An arginine projects from a helix in the middle of this binding site, with lysines nearby and a small hydrophobic patch to one side. It belongs to the target, an HTH araC/xylS-type domain-containing protein from Lachnoclostridium sp. An169, and the binder was an antibody Fv. All structures and binding outcomes here were computed predictions, not measurements.

Target sequence: MLDIMNYIFENYQNITLRRIARHFGYSEPYLCSFFQEETHSTFSKIIRDFRIKQAEKLLQTTDLKLNEICDSIDYSDVTHFIRDFKKQYGSTPIKYRKQFS

Starting design: VH: EVQLQESGPSLVKPSQTLSLTCSVTGDSITEDIDSWIRKFPGNKLEYMGYILYDGSTDYHPSLKSRISITRDTSKNQYYLQLNSVTTEDTATYYCASDDDMVWGAGTTVTVSS VL: DIVLTQSPATLSVTPGDSVSLSCRASQSVDDDLHWYQQKSHESPRLLIKYASTLESGIPSRFSGSGSGTDFTLSINSVETEDFGMYFCQQSLESIATFGGGTKLEIK

In silico complex, binder last:
């Protein structure tokens, strides 16, 4: 449990359910059930939340443009990034960054 | 608070170009996803497309051949251009802020000879 | 394209009744489903965002539930000001889609 979450933490930029399954010796269906039971969430949502949290830190600590942030956190679509960020933090990335200037 | 207001003609002839303006106050259009949405007679809603903070756009697949969304950041306005209109384009047109999930008041456009 | 089907098309009720409006998606939209109210001659007003989050300033008699493909907007004890059109919207795709609407009218 904790080991799986730490592995995700350290590898979030290029992690897949299959990679976790191979690393820990589990089946993918078992891992899906595990995430649902332990976190009430899916693997995809956990990774998305990690990526958005990293974006929040980059918005506060750097002057990177949104497309550069997307590249850094492995988001391919800026529109999805903006929407996911707003869902989690309540405002768009640009408005959020302004709160700290 | 953000406010949006549509302006433009209420009547357009078939085959002409429909041009509408959205004037935005209370927030900068360069900080939002800014969209156009229309409501047909019979209450069907269609999301026509958007313009992002950096000026990039995307459009409903059925409209891509004749729609253009542009902006003037110095006026805090963005625009809809719909070419080659037919009577099927008769609708109430709204501009909207996707970030704030707020709509303008709407402007009704009739396409008729 | 994600198709949203709202039912019923019309609900006729007396003030004080409690009602539920349905929105069904042709494929999962997770919780990226929103509810709007539109009264005559007004612009749409957001009621519920992300399936169940009540928008600030909206009366608590409104609530939303569901995830995936089946969603419900509930109005507990309808008031006269609640009559009008109700639309669901999905925002999972960049180009959003809307349901056909449910008209709530006085019996």
């Amino acid at each position: 449990m904790l080991d799986i979450m730490n592995y995700i933490f350290e590898n979030y930029q290029n992690i897949t359910l299959r990679r976790i399954a191979r690393h820990f010796g589990y089946s993918e269906p078992y891992l899906c059930s595990f995430f649902q039971e332990e976190t009430h969430s899916t693997f995809s949502k956990i990774i998305r939340d990690f990526r958005i949290k990293q974006a929040e830190k980059l918005l506060q600590t750097t002057d990177l443009k949104l497309n550069e942030i997307c590249d850094s956190i492995d988001y391919s679509d800026v529109t999805h990034f903006i929407r996911d960020f707003k869902k989690q933090y309540g405002s768009t990335p640009i408005k959020y960054r302004k709160q700290f200037s | 608070e953000v406010q949006l207001q549509e302006s433009g003609p209420s009547l357009v002839k078939p085959s002409q170009t429909l041009s509408l303006t959205c004037s935005v106050t209370g927030d900068s259009i360069t900080e939002d996803i800014d969209s156009w949405i229309r409501k047909f007679p019979g209450n069907k809603l269609e999301y026509m497309g958007y313009i992002l903070y950096d000026g990039s756009t995307d459009y409903h697949p059925s409209l891509k051949s004749r729609i253009s969304i542009t902006r003037d950041t110095s006026k805090n306005q963005y625009y809809l251009q719909l070419n080659s209109v037919t009577t099927e384009d008769t609708a109430t047109y709204y501009c909207a802020s996707d970030d704030d999930m707020v709509w303008g008041a709407g402007t009704t456009v009739t396409v008729s000879s | 394209d994600i198709v949203l089907t709202q039912s019923p098309a019309t609900l006729s009720v007396t003030p004080g009744d409690s009602v539920s409006l349905s929105c069904r998606a042709s494929q999962s939209v997770d919780d990226d489903l929103h509810w709007y109210q539109q009264k005559s001659h007004e612009s749409p007003r957001l009621l519920i965002k992300y399936a169940s989050t009540l928008e600030s300033g909206i009366p608590s008699r409104f609530s939303g539930s569901g995830s995936g493909t089946d969603f419900t907007l509930s109005i507990n004890s309808v008031e006269t000001e609640d009559f009008g059109m109700y639309f669901c919207q999905q925002s999972l795709e960049s180009i959003a889609t809307f349901g056909g609407g449910t008209k709530l009218e006085i019996k």

Numbering is sequential along each chain and follows no antibody scheme. At the start, that arginine, Arg83, was hydrogen-bonded to the backbone of CDR-L3, while antibody carboxylates faced target Lys86, Lys87, Lys95 and Lys98.

## Trial 1

Changing heavy-chain Ile33 to Leu, Asp58 to Glu and Asp100 to Gly left predicted binding about the same. Leucine gave up the packing against target Ile82, glycine lost the salt bridge to target Lys95, and position 58 stayed out of contact. Heavy-chain Asp99 also let go of Lys95, but new salt bridges to target Arg83 and Lys86 may have compensated. The starting design remained the current lead.

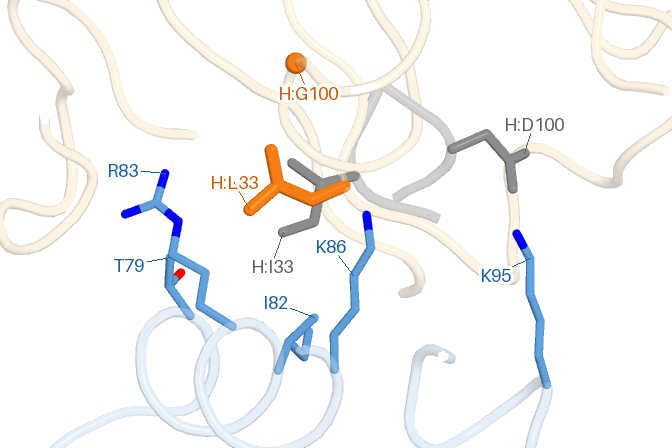
Heavy-chain Ile33 to Leu and Asp100 to Gly near target Ile82 and Lys95, with old side chains gray, new ones orange and target residues blue. The close-ups each come from a single predicted structure, whose polar contacts are dashed; the description keeps to bonds found in a majority of the models.

## Trial 2

Light-chain Asp31 to Thr and Asp32 to Asn were predicted to make little difference and were not kept. Both aspartates had formed salt bridges with target Lys87. Threonine hydrogen-bonded to it instead and asparagine only grazed it, suggesting that this lysine could accept neutral polar partners.

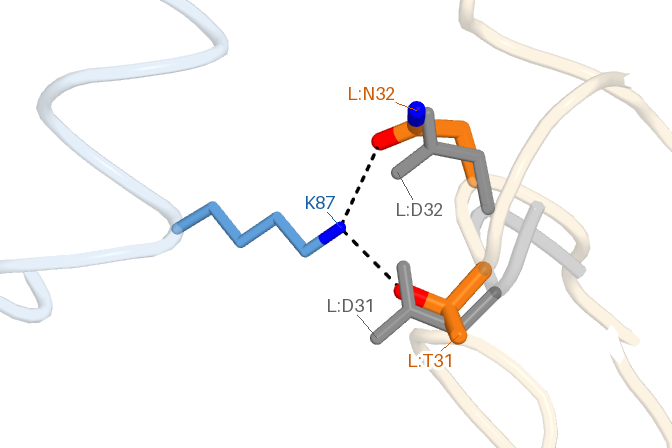
Light-chain Asp31 to Thr and Asp32 to Asn beside target Lys87.

## Trial 3

Heavy-chain Tyr50 to Lys, with light-chain Asp32 to Val and Glu93 to Arg, was predicted to impair binding. The original residues had engaged target Thr79, Lys87 and Arg83, respectively. The variant could not be placed reliably, so its contacts are unknown, but removing acids and adding bases plausibly suited this positive surface poorly.

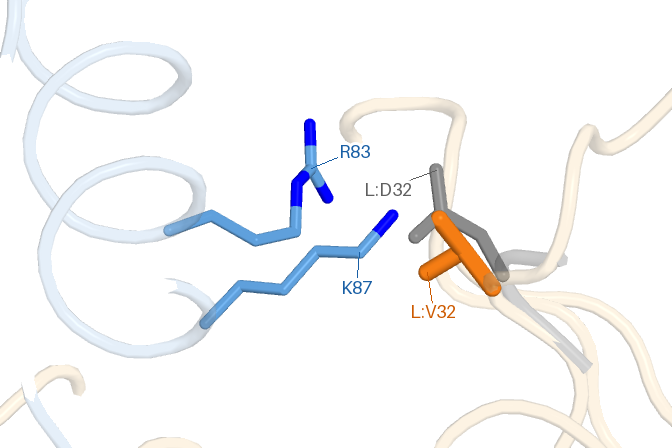
Light-chain Asp32 to Val, overlaid on the earlier design's pose, near target Arg83 and Lys87.

## Trial 4

With heavy-chain Thr30 to Ile and light-chain Tyr50 to Ile, the antibody was predicted to bind more weakly. The threonine had only brushed target Ile94, whereas the tyrosine had rested against target Lys87. No dependable pose emerged. A branched side chain may fit poorly against that lysine, though either substitution could have been responsible.

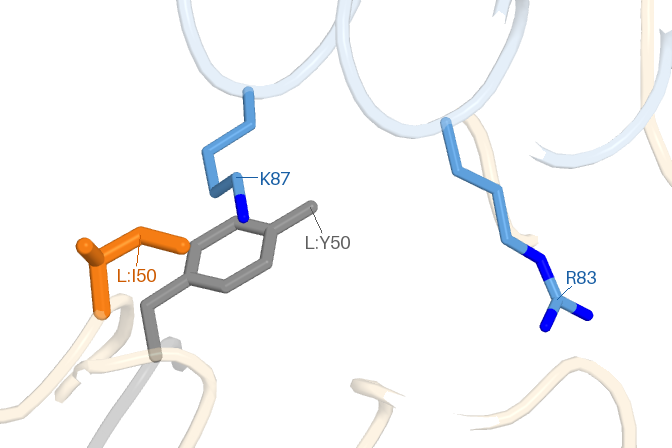
Light-chain Tyr50 to Ile near target Arg83 and Lys87.

## Trial 5

Predicted binding held steady with light-chain Tyr50 to Glu and Leu92 to Gln. Glutamate still lay against target Lys87, so that contact did not require a ring, and glutamine skimmed target His80 as leucine had. Elsewhere, the heavy chain gained packing against target Thr79, while its Asp100 lost the salt bridge to target Lys95. The starting design stayed in place.

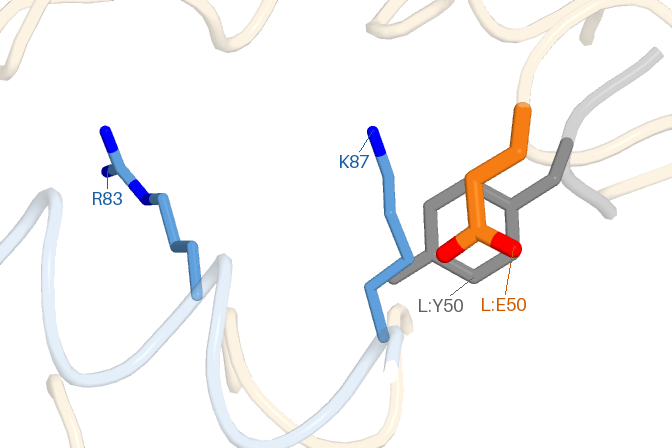
Light-chain Tyr50 to Glu near target Arg83 and Lys87.

## Trial 6

Heavy-chain Glu31 to Asp, together with light-chain Asp30 to Glu and Leu92 to Ser, was predicted to improve binding. Light-chain Asp30 had lacked a steady partner, but glutamate, one methylene longer, reached target Arg48 to form a salt bridge. Ser92 turned a glancing contact with target His80 into a backbone hydrogen bond.

The shorter heavy-chain Asp31 gave up packing against target Ile94 and Lys98, yet kept the salt bridge to Lys98 and the backbone hydrogen bond to target Thr92. The new light-chain contacts offer a plausible explanation, although no substitution was tested alone. All three were carried forward in the current lead.

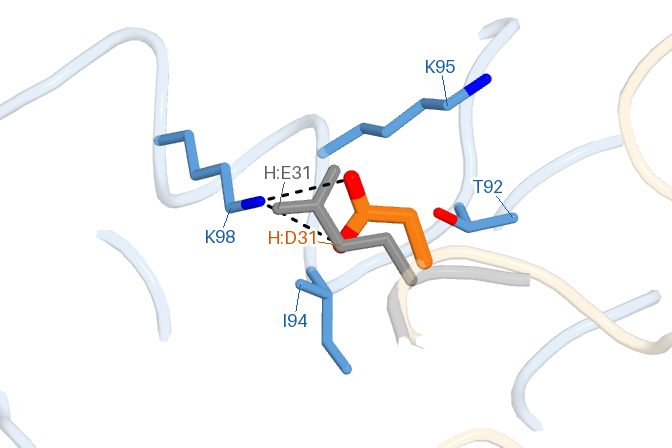
Heavy-chain Glu31 to Asp among target Thr92, Ile94, Lys95 and Lys98.

## Trial 7

Light-chain Glu30 to Gln and Asp32 to Gln were predicted to impair binding severely. Neutral amides could not preserve the salt bridges to target Arg48 and Lys87, and the modelled complex became uncertain. Position 32 had already tolerated neutral asparagine, so the likelier causes were the lost charge at position 30 or the extra length at 32.

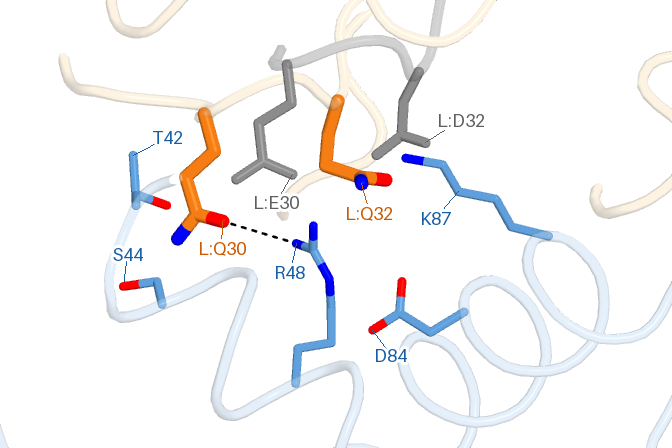
Light-chain Glu30 to Gln and Asp32 to Gln near target Arg48, Asp84 and Lys87.

## Trial 8

The variant carrying heavy-chain Tyr53 to Ile and light-chain Glu93 to Tyr was predicted to bind far more weakly. Tyr53 had covered the target's hydrophobic patch of Leu66, Val78, Ile82 and Ile94, while the Glu93 backbone had hydrogen-bonded to target Arg83. Isoleucine may have been a poor replacement for a flat ring, or the new tyrosine too bulky, but there was no trustworthy structure to settle it.

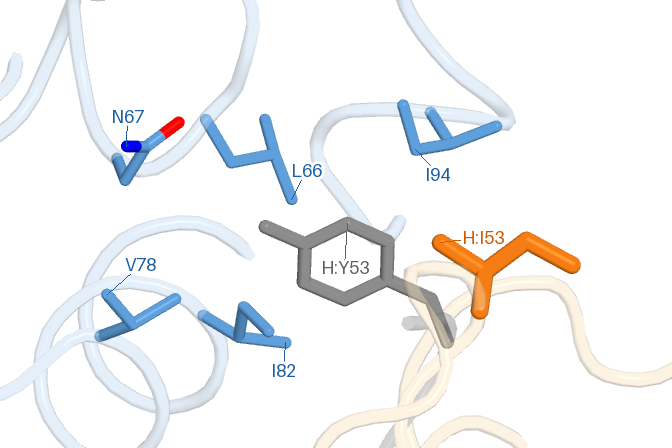
Heavy-chain Tyr53 to Ile beside target Leu66, Val78, Ile82 and Ile94.

## Trial 9

Heavy-chain Tyr53 to Phe and light-chain Asp32 to Glu were predicted to impair binding greatly. Chemically, this only removed a hydroxyl at the hydrophobic patch and lengthened the acid facing target Lys87, yet no convincing pose remained. Asp32 already sat close to target Asp84, so a longer acid might have increased repulsion. The ring at position 53 might also need a polar group.

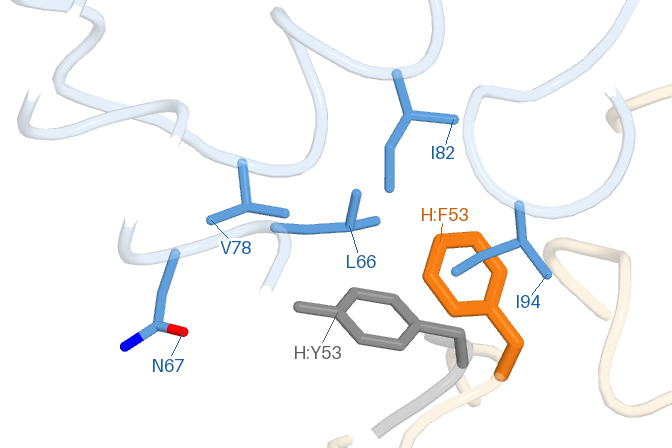
Heavy-chain Tyr53 to Phe beside target Leu66, Asn67, Val78, Ile82 and Ile94.

## Trial 10

Combining heavy-chain Tyr50 to Lys and Tyr53 to Gln with light-chain Tyr50 to Met gave a design predicted to bind much more weakly. These tyrosines had met target Thr79, the hydrophobic patch and Lys87, respectively. The new contacts could not be defined. Swapping rigid rings for flexible chains probably cost packing, and the lysine added positive charge opposite an already basic site.

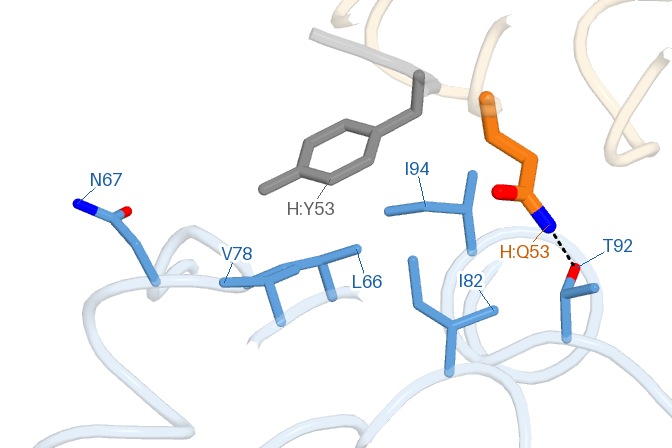
Heavy-chain Tyr53 to Gln near target Leu66, Val78, Ile82 and Ile94.

## Trial 11

Light-chain Ser92 to Gly and Glu93 to Trp were predicted to weaken binding. Their backbone hydrogen bonds to target His80 and Arg83 gave way to marginal contacts. Hydrogen bonds from heavy-chain Tyr47 to target Arg83 and from light-chain Ser94 to target Asp77 also disappeared. A flexible glycine beside a bulky tryptophan may have reshaped the loop, which would explain how side-chain changes broke backbone contacts.

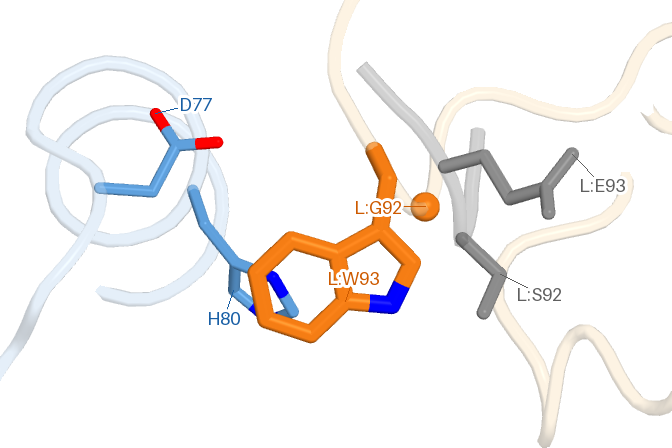
Light-chain Ser92 to Gly and Glu93 to Trp near target Asp77 and His80.

## Trial 12

Heavy-chain Leu52 to Phe, Asp99 to Phe and Asp100 to Thr were predicted to impair binding sharply. Leu52 had lightly touched target Thr79 and Ile82. Both aspartates had paired with target Lys95, and Asp99 had also nestled against target Lys86 and Thr92. The variant's placement was unresolved. Because trial 1 had lost those Lys95 bridges with little effect, the added aromatic bulk is a reasonable suspect.

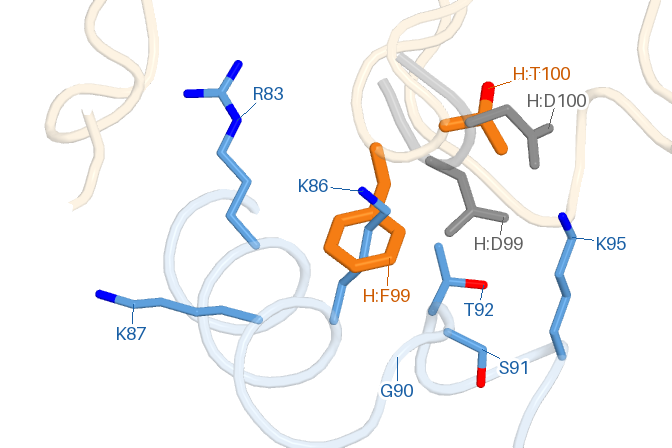
Heavy-chain Asp99 to Phe and Asp100 to Thr, overlaid on the earlier design's pose, near target Lys86, Thr92 and Lys95.

## Trial 13

Light-chain Asp31 to Thr and Asp32 to Asn, now made on the trial 6 design, left predicted binding essentially unchanged. Both residues traded salt bridges for hydrogen bonds to target Lys87, and asparagine also packed against it. Set beside the variants with valine, glutamine or glutamate, this suggested that position 32 needed a short polar side chain more than a charge. The current lead was retained.

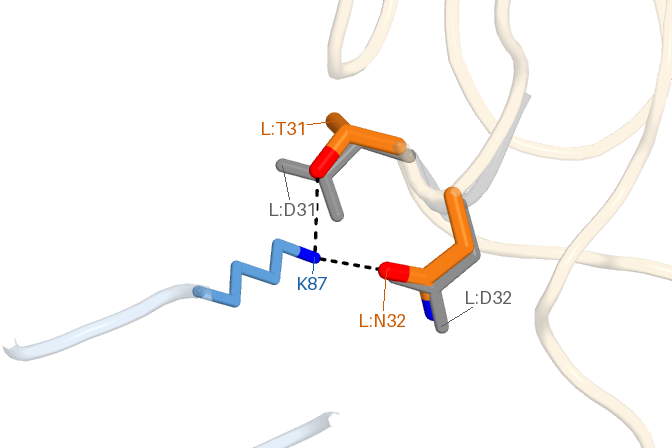
Light-chain Asp31 to Thr and Asp32 to Asn around target Lys87.

## Trial 14

With heavy-chain Tyr53 to His and Asp98 to Glu, the antibody was predicted to bind more tightly. Histidine kept the packing against target Leu66 and Ile94 but gave up Val78 and Ile82. Glu98 retained a salt bridge to target Arg83 and now also lay against that residue, while losing a backbone hydrogen bond to target Lys86. Light-chain Tyr50 picked up a hydrogen bond to Lys86, and heavy-chain Tyr47 lost its own to Arg83.

Like tyrosine, histidine is both aromatic and polar, a combination that isoleucine, phenylalanine and glutamine lack. That may be why it was accommodated, although the gain cannot be assigned to either substitution. Both entered the current lead.

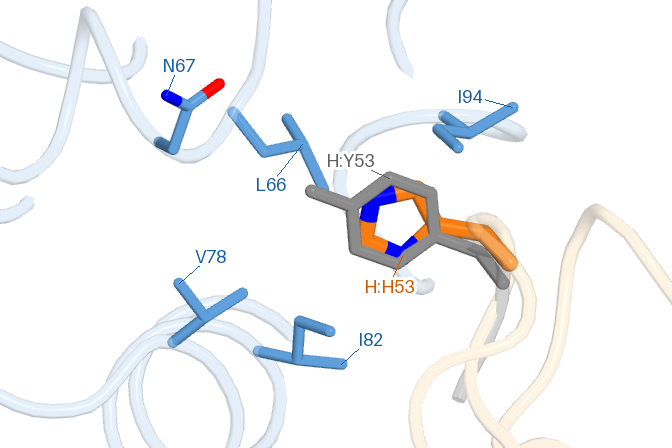
Heavy-chain Tyr53 to His beside target Leu66, Val78, Ile82 and Ile94.

## Trial 15

Heavy-chain Asp99 to Asn, with light-chain Asp32 to Asn and Glu93 to Asn, had no clear effect on predicted binding and was not adopted. Asn99 lost contact with target Lys86 and Lys95 but held on to target Thr92. Asn32 hydrogen-bonded to target Lys87, and Asn93 preserved the backbone bond to target Arg83. Small polar residues apparently did enough at these positions without a charge.

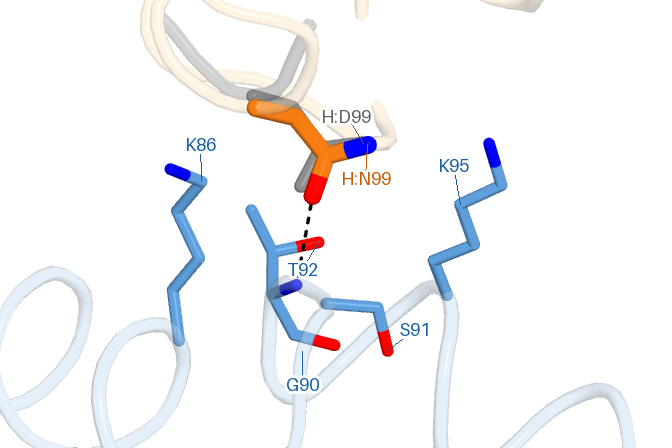
Heavy-chain Asp99 to Asn near target Lys86, Thr92 and Lys95.

## Trial 16

Light-chain Ser94 to Lys and Ala96 to Gln were predicted to improve binding. Serine had hydrogen-bonded to target Asp77. Lysine made a salt bridge there, packed along target Asp77, Thr79 and His80, and kept the backbone bond to target Arg83. Gln96 reached Arg83, where alanine had made no steady contact, and heavy-chain Tyr47 regained its hydrogen bond to that arginine.

A positive charge probably suited this corner of a basic site because it had an acidic partner, though its contribution was not separated from the glutamine's. Both substitutions joined the current lead.

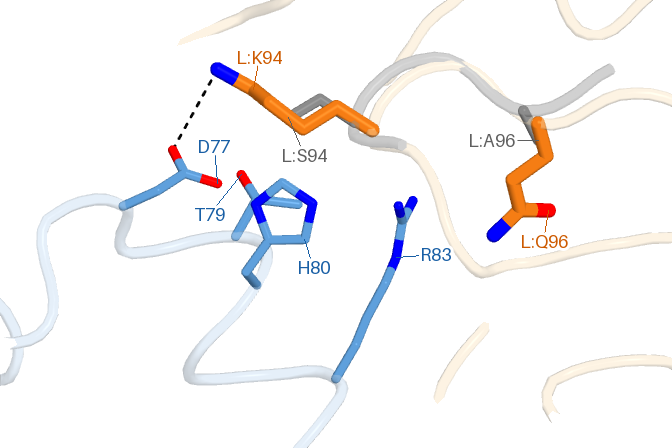
Light-chain Ser94 to Lys and Ala96 to Gln with target Asp77, Thr79, His80 and Arg83.

## Trial 17

Light-chain Asp31 to Thr and Glu55 to Asp were predicted to leave binding much as it was, and neither was kept. Threonine again replaced the salt bridge to target Lys87 with a hydrogen bond, while position 55 had no lasting contact with the target in either form.

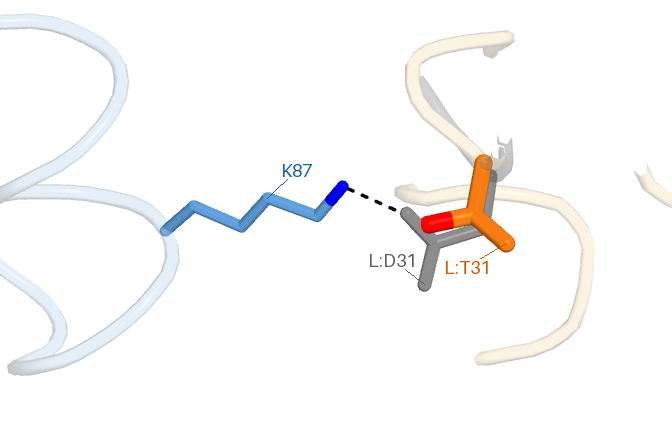
Light-chain Asp31 to Thr beside target Lys87.

## The final design

The best design came from trial 16 and was predicted to bind far more tightly than the start, with moderate confidence in its modelled interface. It carried heavy-chain Glu31 to Asp, Tyr53 to His and Asp98 to Glu, plus light-chain Asp30 to Glu, Leu92 to Ser, Ser94 to Lys and Ala96 to Gln.

Final sequence: VH: EVQLQESGPSLVKPSQTLSLTCSVTGDSITDDIDSWIRKFPGNKLEYMGYILHDGSTDYHPSLKSRISITRDTSKNQYYLQLNSVTTEDTATYYCASEDDMVWGAGTTVTVSS VL: DIVLTQSPATLSVTPGDSVSLSCRASQSVEDDLHWYQQKSHESPRLLIKYASTLESGIPSRFSGSGSGTDFTLSINSVETEDFGMYFCQQSSEKIQTFGGGTKLEIK

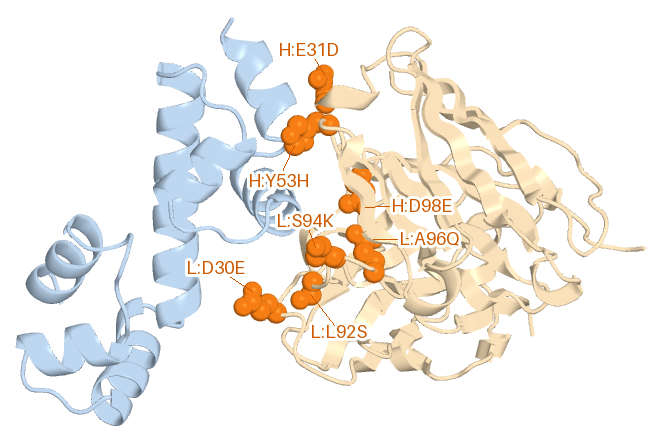
The whole final complex, with the target pale blue, the binder pale orange and side chains that differ from the start as orange spheres.

## What this target wants

The predictions favored a largely acidic binder with side chains long enough to reach their partners. That meant glutamate at light-chain 30 for target Arg48 and at heavy-chain 98 for target Arg83, with heavy-chain aspartates facing target Lys95 and Lys98. Around Arg83, they favored CDR-L3 backbone hydrogen bonds, with serine at light-chain 92 and glutamine at 96, along with lysine at 94 to meet target Asp77. The hydrophobic patch appeared to prefer a polar aromatic ring at heavy-chain 53. Short polar residues, acidic or neutral, sufficed at light-chain 31 and 32 and at heavy-chain 99.

The predictions disfavored variants with aromatic residues or arginine at light-chain 93, longer or hydrophobic residues at light-chain 32, lysine at heavy-chain 50, or phenylalanines at heavy-chain 52 and 99. Every trial combined substitutions, so each of these single-position preferences remains an inference.